Q: The target is Gp51, with this sequence: MHAKEIRRNMTEEALSVEFVMRGHPRISLAELSEACRLSQASTEFIIEQMVCFGVARRGAFGRYSLTNEYENGII

The starting nanobody, numbered sequentially along its chain, is: EVQLVESGGGLVQPGRSLTLSCAASGFISSFDIVGWYRQAPGKQRELVAAILRSRIIYADSVKGRFTISRDNAKNSIYLQMNSLRPEDTALYYCAAFSADEPRQYWGQGTQVTVSS

All structures and effects on binding here are computed predictions, with no experiment behind them.

What happens with I57Y in the nanobody's CDR2 and F97E in its CDR3?

A: The pair is predicted to be harmful and is dropped. Neither this design nor the starting one can be placed reliably on the target, so there are no contacts to explain the difference.

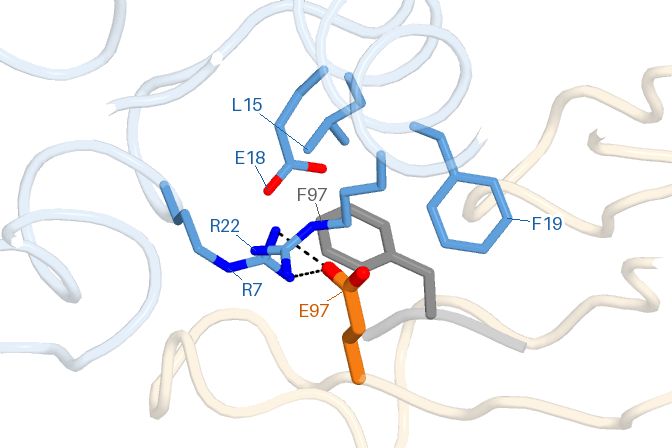
F97E near Arg7, Glu18 and Phe19, with the old side chain gray, the new one orange and these target residues blue. In every panel, a dashed line is a polar contact in that particular model; some don't hold up in repeat predictions, and the text doesn't count them.

Q: What about I57V with A95S, at the base of CDR3?

A: This design is inferior by the score, so the starting sequence stays. Valine shortens a hydrophobic side chain and serine adds a hydroxyl, but the binding mode remains uncertain, and so does the cause.

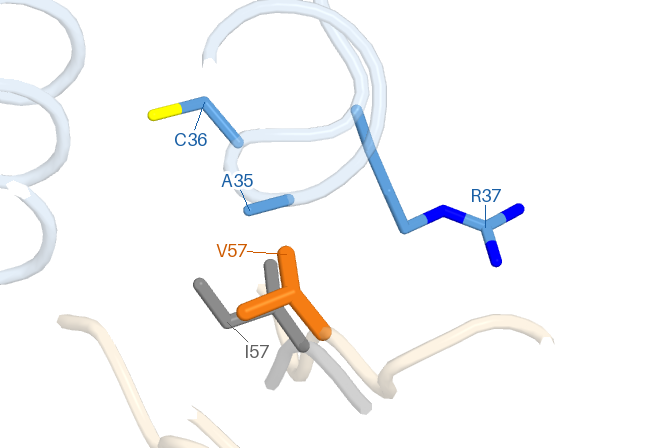
I57V beside the target's Ala35, Cys36 and Arg37.

Q: How do the neighboring CDR3 replacements F97L and S98D fare?

A: They are expected to enhance affinity, giving a new best design so far. The nanobody now takes a well-defined position. Its Leu97 lies against the target's Arg7, Glu18 and Phe19, and the backbone of Asp98 hydrogen-bonds to that arginine. Leucine may fit where a rigid ring does not, and a negative charge may suit the arginine's surroundings, although no salt bridge appears. Neither replacement can be credited alone.

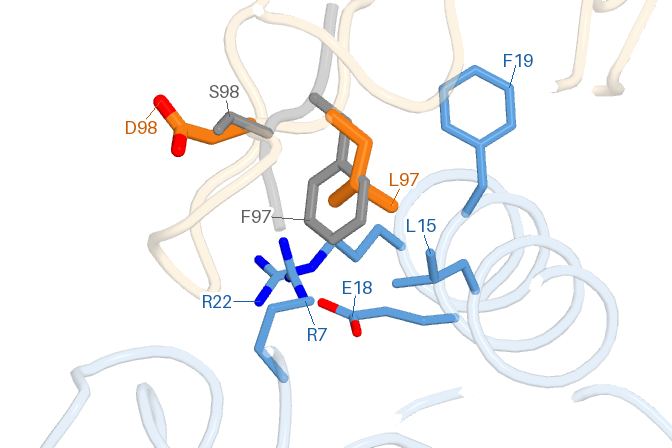
F97L and S98D with the target's Arg7, Glu18 and Phe19.

Q: With those two in place, what does G35N in CDR1 do?

A: Predicted binding is reduced, and glycine stays. Gly35 just grazes the target's Phe19, while the asparagine version has no dependable placement. There may be too little room for a polar side chain beside that ring.

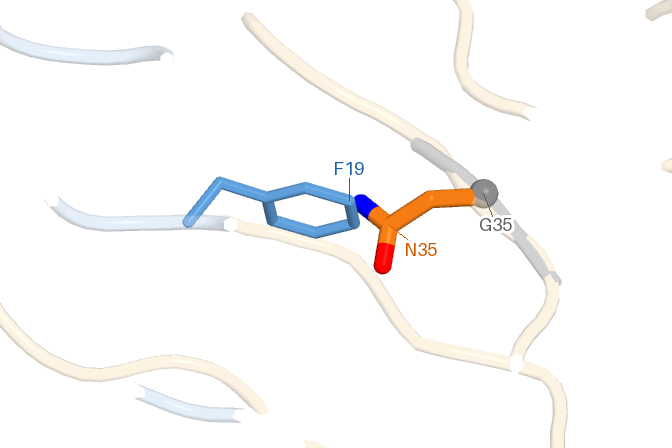
G35N overlaid on the earlier design's pose, next to the target's Phe19.

Q: And L52N in CDR2?

A: It is expected to reduce affinity and is not kept. Leu52 rests against the target's Glu12 and Ser16. Asparagine could in principle hydrogen-bond to either, yet the complex becomes uncertain, suggesting that polar neighbors do not necessarily call for a polar partner.

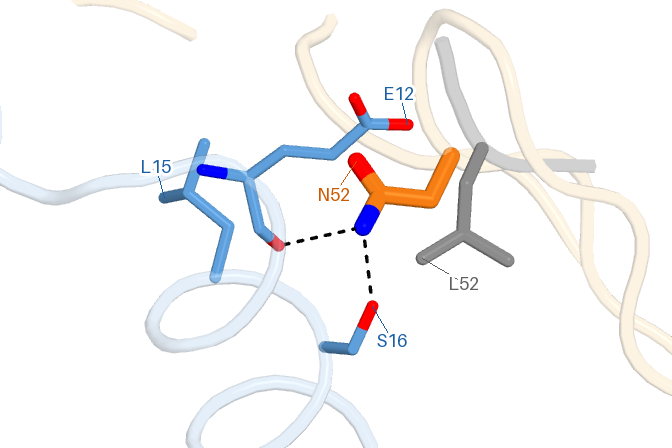
L52N near the target's Glu12, Leu15 and Ser16.

Q: What comes of combining I33M in CDR1 with P102K in CDR3?

A: The combination is predicted to be very harmful and is discarded. Ile33 meets the target's hydrophobic Leu15 and Phe19. Pro102 sits against the target's Ala3 and Tyr70, with a backbone hydrogen bond to Arg22. No clear arrangement survives the replacements. Methionine may fit the patch poorly, or lysine may be repelled by nearby positive charges.

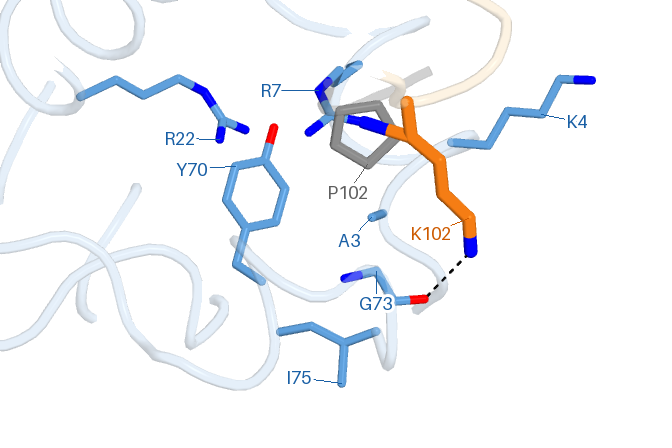
P102K among the target's Ala3, Lys4, Arg7, Arg22 and Tyr70.

Q: How about R55V in CDR2 together with L97N?

A: Predicted binding is sharply reduced, so neither is adopted. Arg55 hydrogen-bonds to the backbone of the target's Cys36, which a valine side chain cannot do. Asparagine puts a polar amide where Leu97 touches the target's Arg7, Glu18 and Phe19. Either could account for the decline, but the new contacts are unresolved.

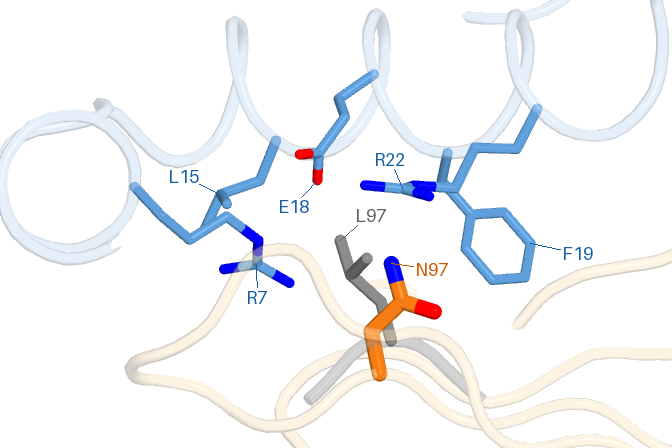
L97N with the target's Arg7, Glu18 and Phe19.

Q: What is the effect of I33R plus A59Y in CDR2?

A: By the score, this design is inferior to the best design so far, and it is set aside. Arginine brings a charge to the target's Leu15 and Phe19, and tyrosine adds bulk where Ala59 only brushes the target's Arg37. Both are plausible costs, though there is no trustworthy complex to check them against.

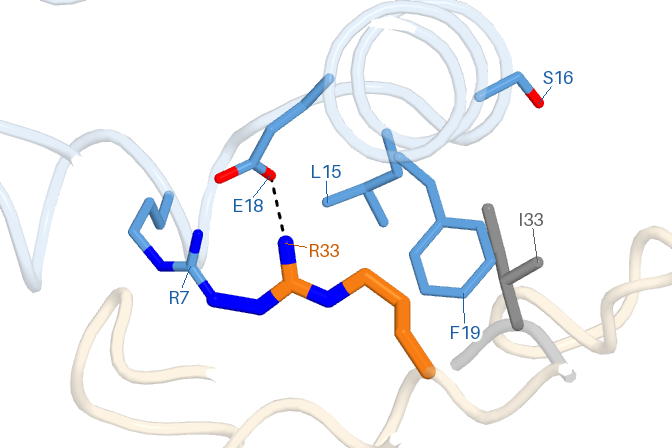
I33R beside the target's Leu15 and Phe19.

Q: What does P102D do alone?

A: It is predicted to be harmful, so proline remains. With aspartate, the nanobody's position is unclear. Its backbone could still accept a hydrogen bond from the target's Arg22, so the likelier loss is proline's rigidity or its nonpolar contact with the target's Ala3 and Tyr70.

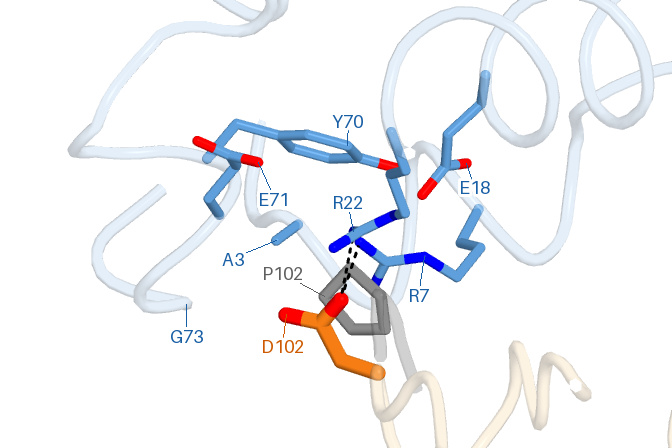
P102D near the target's Ala3, Arg22 and Tyr70.

Q: Returning to CDR2, how does L52Y do?

A: It is expected to reduce affinity greatly and is rejected. Leucine's contact with the target's Glu12 and Ser16 gives way to an ill-defined complex. A large ring probably crowds this face of the helix.

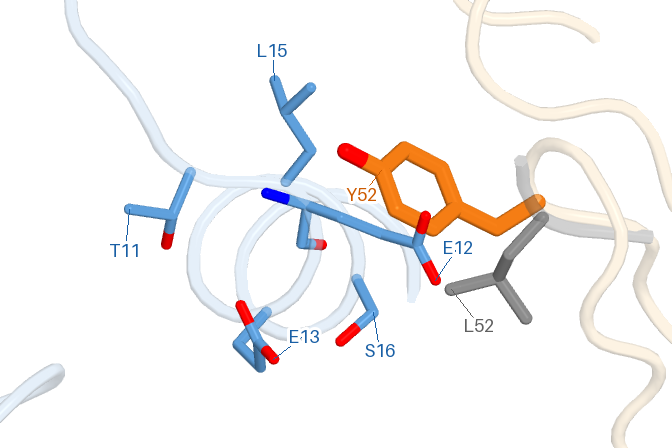
L52Y overlaid on the earlier design's pose, by the target's Glu12 and Ser16.

Q: And Y58F in CDR2 with A95F?

A: This design is far inferior by the score and goes no further. Tyr58 bonds to the target's Arg37 through its backbone, which phenylalanine could also do. Ala95 lies directly against the target's Phe19, where a ring might collide. That points toward A95F, but the replacements come together and their geometry is uncertain.

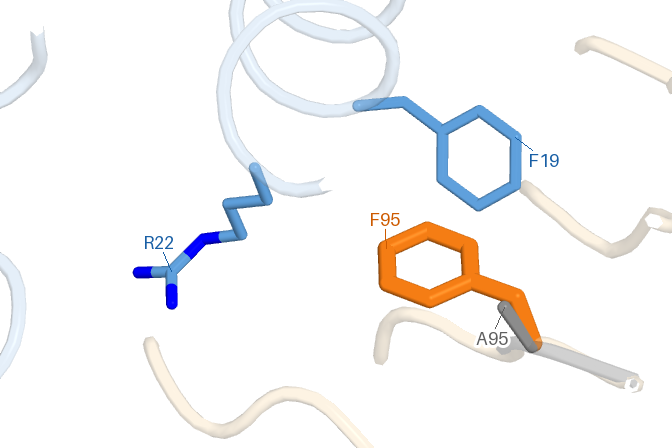
A95F overlaid on the earlier design's pose, with the target's Phe19 and Arg22.

Q: What if R55M accompanies P102D?

A: Predicted binding is much reduced, and both are dropped. Methionine cannot reproduce Arg55's hydrogen bond to the backbone of the target's Cys36. No reliable complex emerges, but the decline exceeds that of P102D alone, suggesting that the arginine contributes.

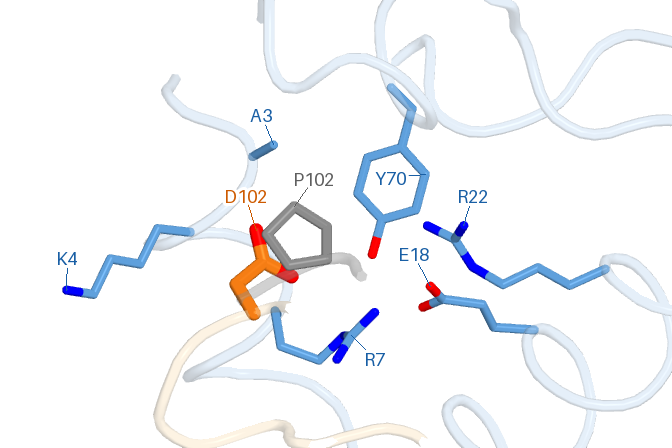
P102D overlaid on the earlier design's pose, near the target's Ala3, Arg22 and Tyr70.

Q: And if G35S accompanies P102D?

A: That pair is predicted to be very harmful too, and is not retained. The binding mode is again unsettled. Since it fares worse than P102D alone, even a small side chain at position 35 may be unwelcome beside the target's Phe19, consistent with G35N.

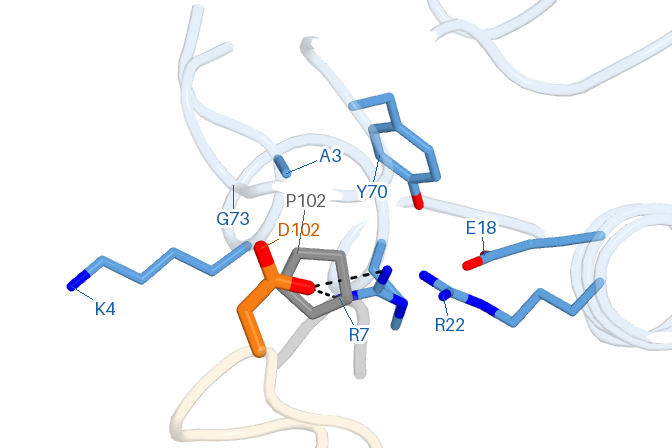
P102D with the target's Ala3, Arg7, Arg22 and Tyr70.

Q: What happens with I33V and L52A?

A: They are expected to enhance affinity greatly, and this becomes the best design so far. Val33 keeps isoleucine's contacts with the target's Leu15 and Phe19, while Ala52 only skims Glu12 and Ser16, which leucine pressed against.

Nearby, the nanobody's Arg53 trades a backbone hydrogen bond to the target's Glu12 for a bond to the backbone of Met10 and contact with Leu15. Its Arg55 now leans on the target's Glu12, although its Leu97 loses touch with Phe19. Smaller side chains may let CDR2 settle more favorably, but their separate contributions are unknown.

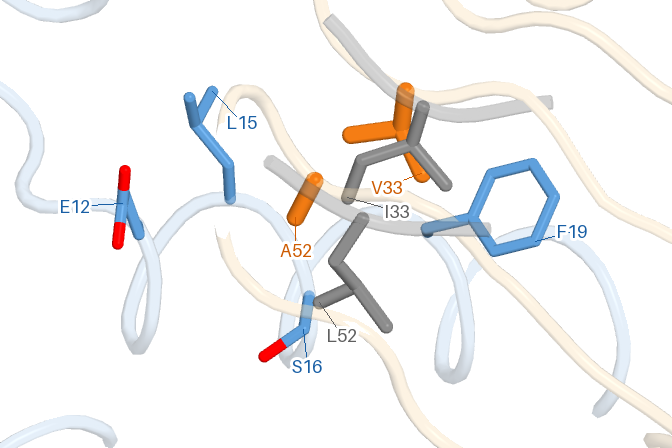
I33V and L52A with the target's Glu12, Leu15, Ser16 and Phe19.

Q: From there, what does V33L do?

A: Predicted binding is strongly reduced, so valine stays. Val33 sits on the target's Leu15 and Phe19, whereas leucine leaves the complex poorly defined. Both are hydrophobic, so shape probably matters: valine and isoleucine branch next to the backbone, and leucine branches farther out.

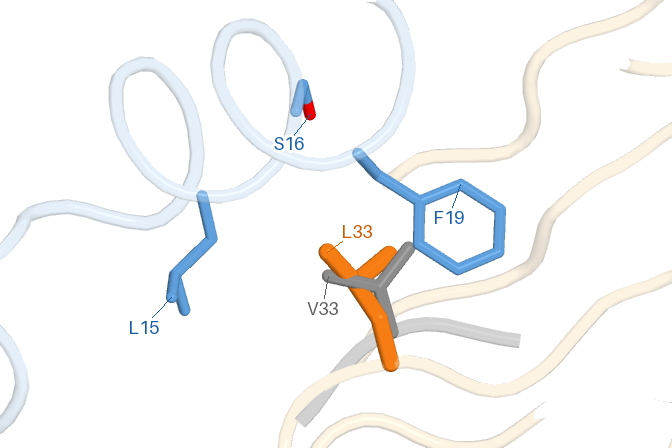
V33L beside the target's Leu15, Ser16 and Phe19.

Q: What about Q104A in CDR3?

A: It is predicted to be helpful and is kept. Gln104 contacts the target's Phe19 and Arg22, and alanine retains only Arg22. However, the nanobody's Leu97 regains Phe19, and its framework Trp106 now reaches Arg22. Trimming the glutamine may make room for these neighbors.

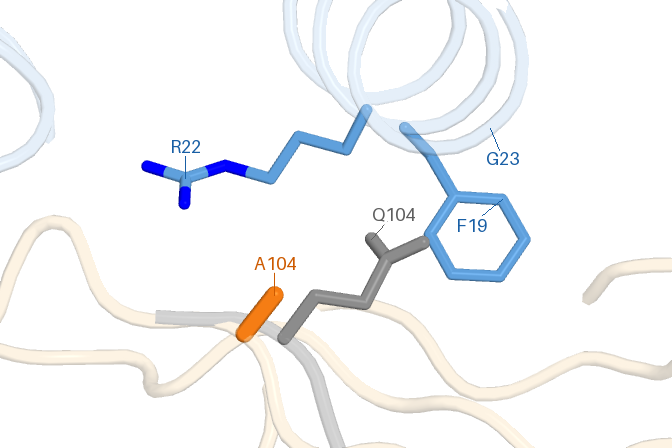
Q104A near the target's Phe19, Arg22 and Gly23.

Q: Which design is best overall?

A: The one carrying I33V, L52A, F97L, S98D and Q104A. It is far superior to the start by the score, and its interface is predicted with confidence. Its sequence is: EVQLVESGGGLVQPGRSLTLSCAASGFISSFDVVGWYRQAPGKQRELVAAIARSRIIYADSVKGRFTISRDNAKNSIYLQMNSLRPEDTALYYCAALDADEPRAYWGQGTQVTVSS

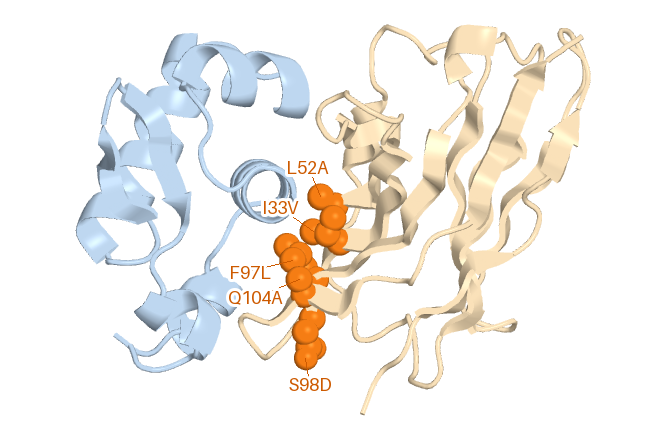
The whole final complex, with the target pale blue, the nanobody pale orange and the side chains that differ from the start as orange spheres.

Q: What does this target want from a binder?

A: The predictions favor a closely fitted, nonpolar surface around the target's Phe19. The nanobody supplies it with Val33, Ala50, Ala95 and Leu97, plus framework Tyr37 and Leu47. Val33 also covers the target's Leu15, Pro102 meets its Ala3 and Tyr70, and Trp106 meets its Arg22 and Gly23.

Polar contacts surround this core. In CDR2, Arg53, Ser54 and Arg55 hydrogen-bond to the target's Glu12, Ser16 and backbone. The nanobody's Asp98 and Glu101 make backbone bonds to the target's Arg7. Its Glu101 and Asp60 form salt bridges with the target's Lys4 and Arg37, respectively, though Asp60 also lies near the like-charged Glu34. Many of these roles rest on the modeled structure alone.

The predictions also favor small residues beside the main contacts: glycine at 35, alanine at 104, and alanine at 52 when paired with valine at 33. They disfavor leucine at 33, polar side chains at 35, asparagine or tyrosine at 52, and aspartate in place of Pro102. Less directly, the paired replacements argue against charge at 33, bulk at 95, polarity at 97 and giving up Arg55.